# A nanobody against RNA polymerase sigma-70

The target was RNA polymerase subunit sigma-70 from Bacteroidota, possibly just one domain of it.

Target sequence: MYAMTKEEKQKRFTLFLKEHQGIIRKLCRGYSNNVEDFEDNVQEVHYQLWKSIDRFEERSSAGTWVYRLTLNVCLYNLSKRKKRVDYPMEGKVVTELADAKHEFFREDGPVRILYDSIALLKPIERTIIMLYLEKKEHAVIAEVVGLSVSNVGVKVNRIKKKLKEIVNERLAGNVE

Starting nanobody, 112 residues: EVQLVESGGGLVQAGGSLRLSCVASGITGDLEYVAWYRQPPGNERDWVATIDGDDANYADSVKGRFTVSRDNAKNTLYLQMNSLEPEDTATYYCWDWDREIWGQGTLVTVSS

Predicted structure:
Amino acid sequence: MYAMTKEEKQKRFTLFLKEHQGIIRKLCRGYSNNVEDFEDNVQEVHYQLWKSIDRFEERSSAGTWVYRLTLNVCLYNLSKRKKRVDYPMEGKVVTELADAKHEFFREDGPVRILYDSIALLKPIERTIIMLYLEKKEHAVIAEVVGLSVSNVGVKVNRIKKKLKEIVNERLAGNVE
Amino acid sequence: EVQLVESGGGLVQAGGSLRLSCVASGITGDLEYVAWYRQPPGNERDWVATIDGDDANYADSVKGRFTVSRDNAKNTLYLQMNSLEPEDTATYYCWDWDREIWGQGTLVTVSS
Repeated sequence: MYAMTKEEKQKRFTLFLKEHQGIIRKLCRGYSNNVEDFEDNVQEVHYQLWKSIDRFEERSSAGTWVYRLTLNVCLYNLSKRKKRVDYPMEGKVVTELADAKHEFFREDGPVRILYDSIALLKPIERTIIMLYLEKKEHAVIAEVVGLSVSNVGVKVNRIKKKLKEIVNERLAGNVE
Repeated sequence: EVQLVESGGGLVQAGGSLRLSCVASGITGDLEYVAWYRQPPGNERDWVATIDGDDANYADSVKGRFTVSRDNAKNTLYLQMNSLEPEDTATYYCWDWDREIWGQGTLVTVSS
């Protein structure tokens, strides 16, 4: 096949982002501690997508490819941040939550509590449940996180129970 | 400080074998959820194999050729790679899901 023109590449990239930007930002939100990390992760994913979109084949696994790429960016940056000695700074969680809420969440209390509760899960649990909530089949989740399909099923059930407990504790603590 | 260090990479002819090691230092407890990923030149990291407890799981492209194993007494994860193909050329990384750390990588080059 002949190479795409710059205009064709830009159009394809724009359409691809329109289709997948929601989950990209959702995953980046789950692995970012502040607005700066969030925007850095999203921009790096966009860059890697731009670099790779010429080589991507349009198959039924397009969504899986996006999820893997996004996860790899987020986990790489997470690992790098854990190894660094940075200046201690006040968290900017409030600003990050406001931006992410505008993009991903309704402003009502129960939905906000759900996603805040997801942030308390272990990294693998967070990834599994975020993909599950995006209605991905267990087989797709398994391929993304590198587990057996049966193991994903067991973990989804355990994570849902754990998340219900966290949400219930938060509702009880917020005697509204 | 927790570190994962991969070793065992190198140049090998197609059809050959290599055994990679990933040694964890500075950890308490065992390696429970650990995986191998690889990054081909100019591409993103792809999942290769995972150990989760006693279960081993493999990407379709490596099933039957690669075997992941673990020695918790040595805090070491292994990847035995047989019947290597040029498409297996990549930098190989280990990843610990619980501790959220990557190793530094070891380069595997498979020549035709």

Both chains are numbered sequentially, without an antibody numbering scheme. Every structure was modelled, and computation rather than measurement decided whether a mutation strengthened, weakened or preserved binding.

The starting design lay across a largely helical surface. Its framework hydrogen-bonded to target S52, R55, W65, N72, L75 and S79. CDR2 met the target's G146–S148 loop and nearby N151 and K155, while CDR3 covered a hydrophobic patch including target L75, P123 and I124.

## T to I at position 50 and R to K at position 99

Binder T50, in CDR2, packed against target G146 and hydrogen-bonded to its backbone. R99, in CDR3, only grazed target K82. In this variant, the predicted bond with the target was stronger than in the starting design.

I50 kept the packing without the hydrogen bond, and K99 remained peripheral. Framework D46 and W47 gained contacts with target R68, and W47 also reached the E143 backbone. A larger nonpolar group may suit the exposed glycine, though neither mutation was isolated. Both were carried forward.

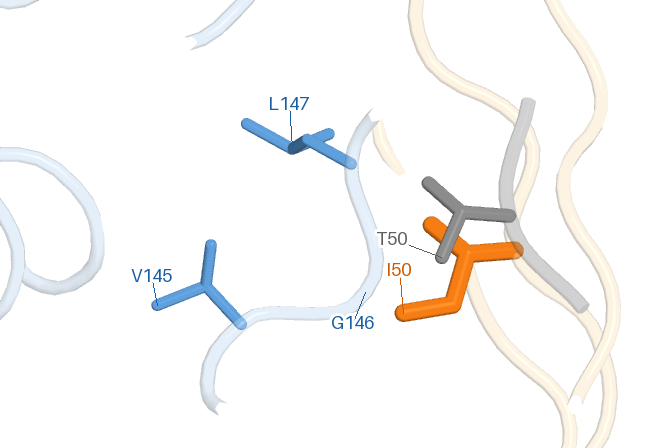
T to I at position 50 beside target V145–L147, with the old side chain gray, the new one orange and target residues blue. Here and below, any dashes link polar atoms that lie close in one sampled model; the discussion ignores those that don't recur across predictions.

## I to Q at position 50 and N to G at position 57

Binder I50 and N57, both in CDR2, rested on target G146. N57 also hydrogen-bonded to that backbone and touched L147. These mutations, applied together, yielded a far looser predicted binder.

No reliable pose emerged. Making one side chain polar and removing the other may have loosened the hold on the loop.

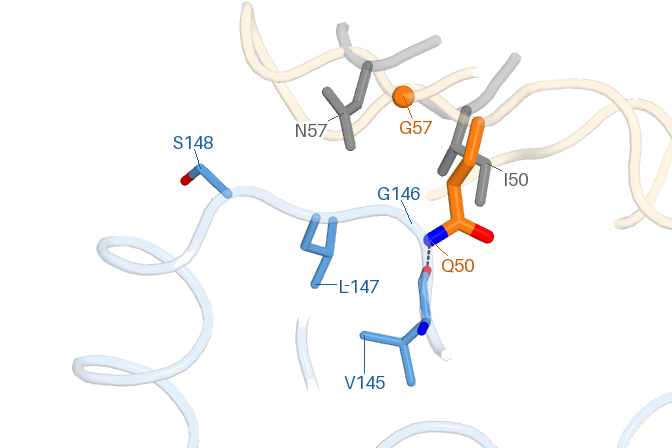
I to Q at position 50 and N to G at position 57, near target V145–S148.

## Y to L at position 33

Binder Y33, in CDR1, had no consistent contact with the target. The model estimated that leucine boosted binding greatly.

L33 packed against target I124, and binder D55 gained hydrogen bonds to target S148 and N151. A compact aliphatic side chain probably fitted this hydrophobic spot better than a ring, letting CDR2 settle. L33 joined the running best.

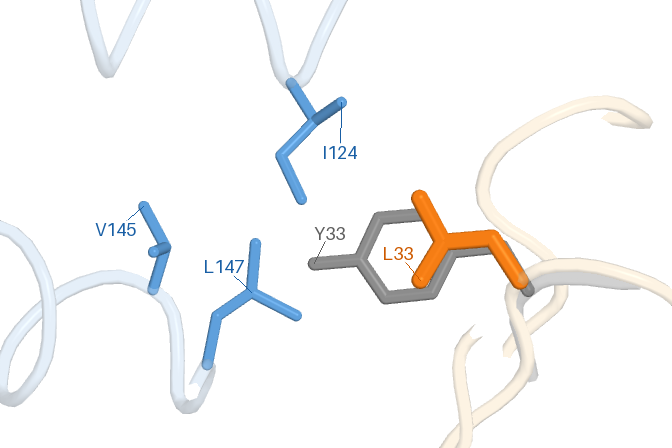
Y to L at position 33, near target I124, V145 and L147.

## D to N at position 52

Binder D52, in CDR2, formed a salt bridge with target K155 and a hydrogen bond with N151. The substitution sharply reduced predicted affinity.

The variant could not be placed with confidence. Asparagine preserves aspartate's size but lacks its charge, so pairing with the lysine was probably important.

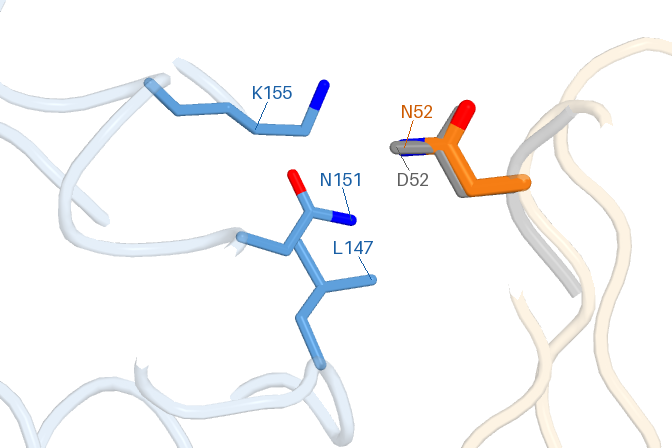
D to N at position 52, laid onto the earlier pose beside target N151 and K155.

## I to H at position 50 and E to L at position 100

Binder I50 now packed against target G146 and L147, and E100, in CDR3, against target L78 and P123. With both mutations, affinity was expected to decrease steeply.

No dependable pose remained. Histidine may have fitted the loop poorly, or leucine may have been unsuitable near target K82.

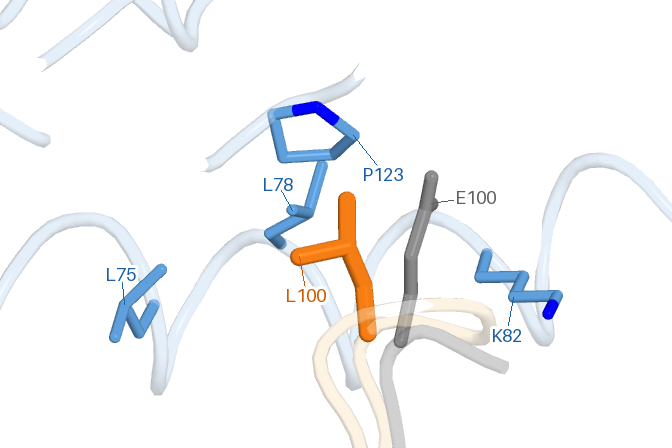
E to L at position 100, laid onto the earlier pose near target L78, K82 and P123.

## I to H at position 50 and D to L at position 98

Binder I50 lay on the target loop, while D98, in CDR3, formed a salt bridge with target K122. Due to these mutations, the modelled interaction was undermined.

The nanobody adopted a different pose, with H50 on target Y76 and L98 among target L75, P123, I124 and V145. The new hydrophobic contacts apparently did not repay the loss of the original arrangement.

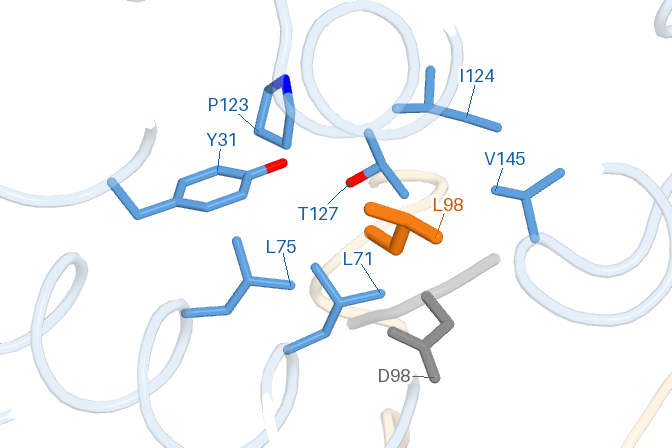
D to L at position 98 near target L75, P123 and I124, with the old binder laid onto the new pose.

## I to T at position 50 and D to Y at position 52

Binder I50 covered target G146 and L147, and D52 paired with target K155. In this variant, the predicted bond was weaker than in the running best.

T50 regained its hydrogen bond to target G146, and Y52 packed against target L147, N151 and K155. Framework contacts with target R68 and E143 were lost. Aromatic packing may have replaced the salt bridge only partly, though threonine could share the blame.

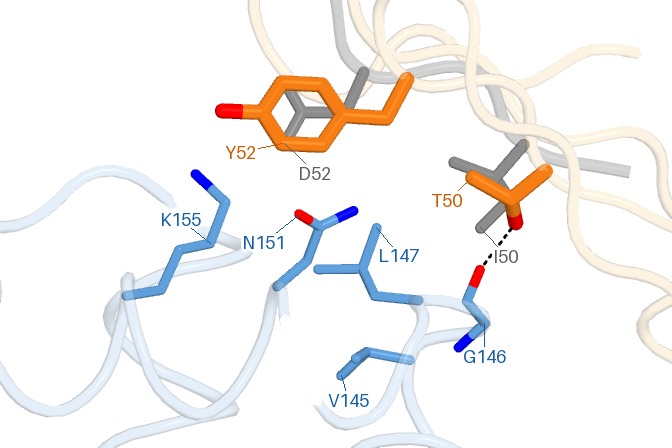
D to Y at position 52 and I to T at position 50, near target G146, L147, N151 and K155.

## L to V at position 33 and W to F at position 97

Binder L33 touched target I124, and W97, in CDR3, spanned target L71, L75, P123 and I124. Together, the mutations yielded a much looser binder in the prediction.

V33 scarcely reached the target, and F97 retained only target L75 and I124. Shrinking both side chains probably left the patch poorly filled.

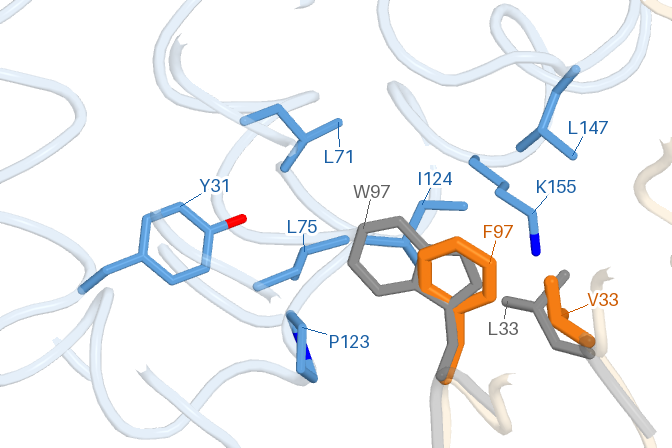
W to F at position 97 and L to V at position 33, near target L71, L75, P123 and I124.

## L to F at position 33 and N to S at position 57

Binder L33 rested on target I124, while N57 hydrogen-bonded to the backbone of target G146 and L147. The model estimated that these mutations greatly diminished binding.

F33 reached both target I124 and L147, but S57 merely brushed the loop, and binder D55 lost its hydrogen bonds. Serine may have been too short, or the ring may have displaced CDR2.

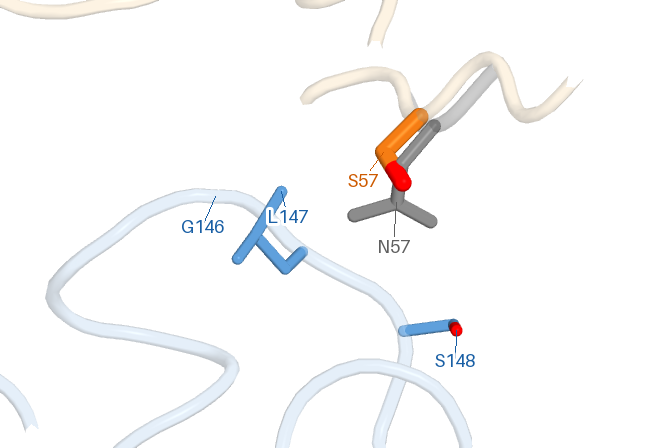
N to S at position 57, beside target G146–S148.

## D to F at position 52

Binder D52 engaged target N151 and K155. The substitution markedly reduced computed affinity.

No trustworthy pose resulted. Phenylalanine offers neither charge nor a hydrogen-bonding group, consistent with a need for acid here.

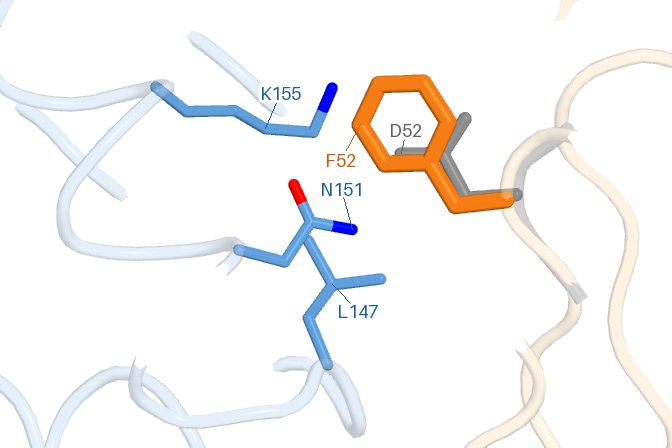
D to F at position 52, laid onto the earlier pose beside target N151 and K155.

## N to A at position 57 and D to Y at position 98

Binder N57 held the target loop's backbone, and D98 paired with target K122. With these mutations, affinity was expected to fall substantially.

The model found no convincing pose. Two polar anchors had been removed at once, and either loss could have been responsible.

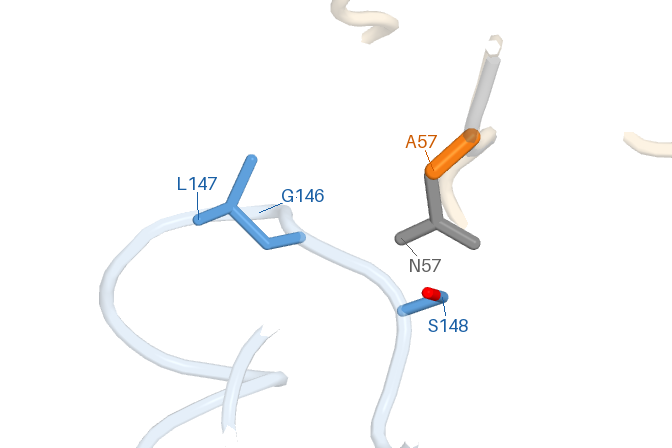
N to A at position 57, laid onto the earlier pose beside target G146–S148.

## K to Q at position 99

Binder K99 hydrogen-bonded through its backbone to target K82. The mutation left the predicted interaction essentially undisturbed.

Q99 kept that bond, which needs no particular side chain. Elsewhere, a salt bridge to target K122 disappeared and one to R55 formed. The running best retained K99.

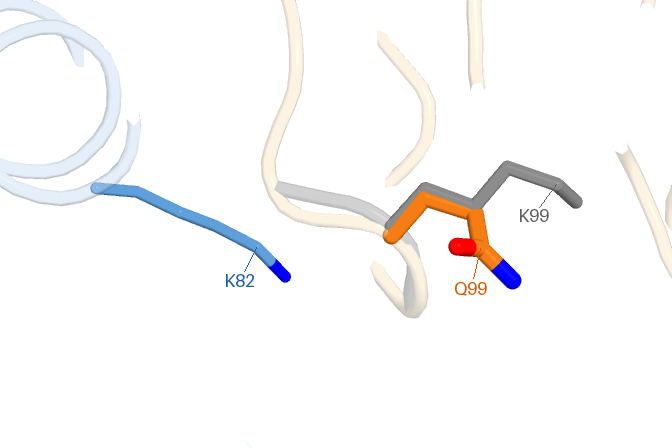
K to Q at position 99, beside target K82.

## L to Y at position 33 and I to T at position 50

Binder L33 packed against target I124, and I50 against target G146 and L147. In this double reversion, the predicted bond was far weaker than in the running best.

Y33 touched target I124 and L147, and T50 hydrogen-bonded to G146, but framework bonds to target R55, R68 and E143 vanished. Touching the patch was apparently not enough if the rest of the nanobody sat less well.

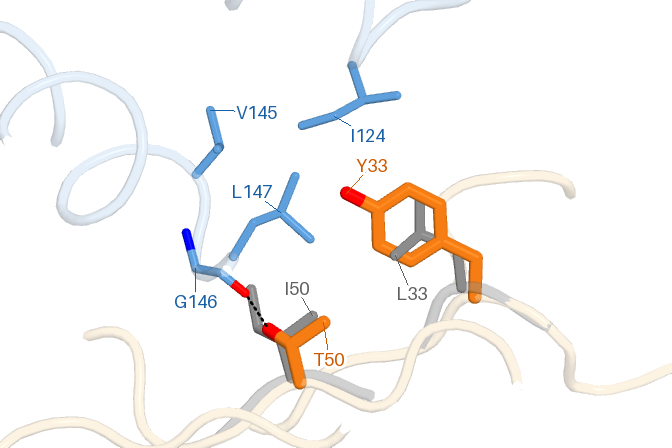
I to T at position 50 and L to Y at position 33, near target I124 and V145–L147.

## I to G at position 50

Binder I50 covered target G146 and L147. Glycine, applied here alone, yielded a far looser predicted binder.

G50 made no lasting contact, and binder W47 and N57 lost hydrogen bonds to the target backbone. Isoleucine's bulk probably supported those neighbors as well as packing on the loop.

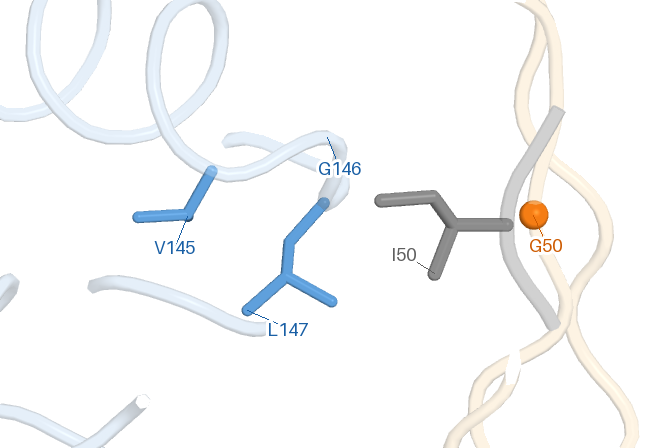
I to G at position 50, beside target V145–L147.

## E to D at position 32 and W to D at position 97

Binder E32, in CDR1, had no stable target contact, whereas W97 covered target L71, L75, P123 and I124. The model estimated that the pair boosted binding.

D32 formed a salt bridge with target K122. D97 still packed against target P123 and I124 and added a hydrogen bond to the I124 backbone, while binder L33 gained target L147. A carboxylate can cap exposed amides at the start of a helix, which may have offset the lost ring, although neither mutation was tested alone. Both were carried forward.

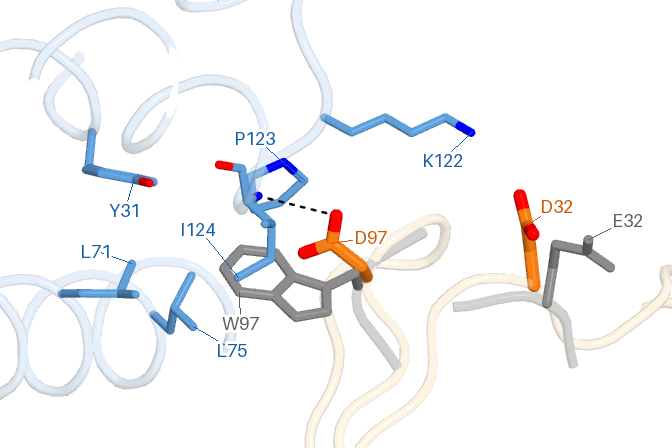
W to D at position 97 and E to D at position 32, near target K122, P123 and I124.

## L to Y at position 33

Binder L33 now packed against both target I124 and L147. The substitution severely reduced predicted affinity.

The variant had no credible pose, again suggesting that this site accommodated leucine better than tyrosine.

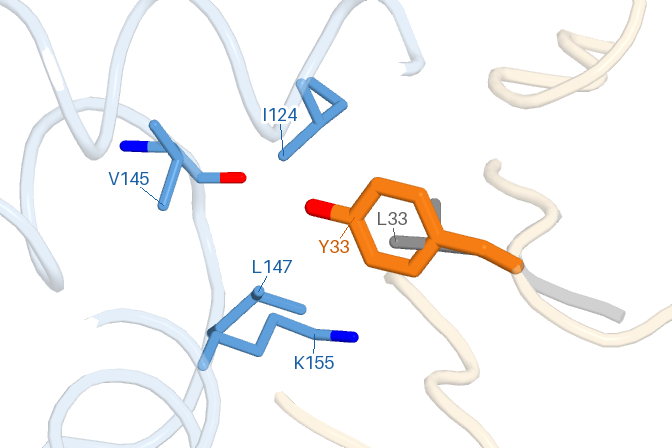
L to Y at position 33, laid onto the earlier pose near target I124 and L147.

## The final design

The overall best carried D32, L33, I50, D97 and K99. Its interface was modelled with confidence, and its predicted binding was far stronger than at the start.

Final sequence: EVQLVESGGGLVQAGGSLRLSCVASGITGDLDLVAWYRQPPGNERDWVAIIDGDDANYADSVKGRFTVSRDNAKNTLYLQMNSLEPEDTATYYCWDDDKEIWGQGTLVTVSS

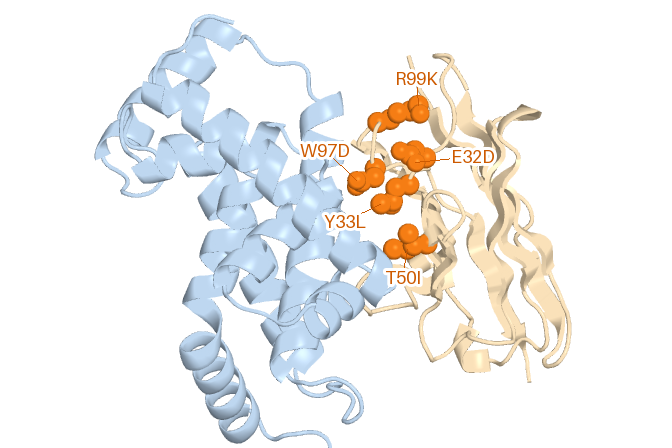
The final complex, with the target pale blue, the binder pale orange and side chains that differ from the start as orange spheres.

## What the target wants

The predictions favored aliphatic side chains of matched size: leucine at binder position 33 against target I124 and L147, and isoleucine at 50 against target G146 and L147. Around them, they favored aspartate at 52 for target K155 and N151, and aspartates at 32 and 97, tested only together, for target K122 and the I124 backbone.

Binder N57 and D98 appeared worth keeping, though each was changed only alongside another residue. Framework residues 43–47 and W102 supplied much of the remaining interface but were never varied. Position 99 accepted lysine or glutamine.

The predictions argued against aromatic rings at 33, glycine or polar residues at 50, removing the charge at 52, and shortening the side chain at 57.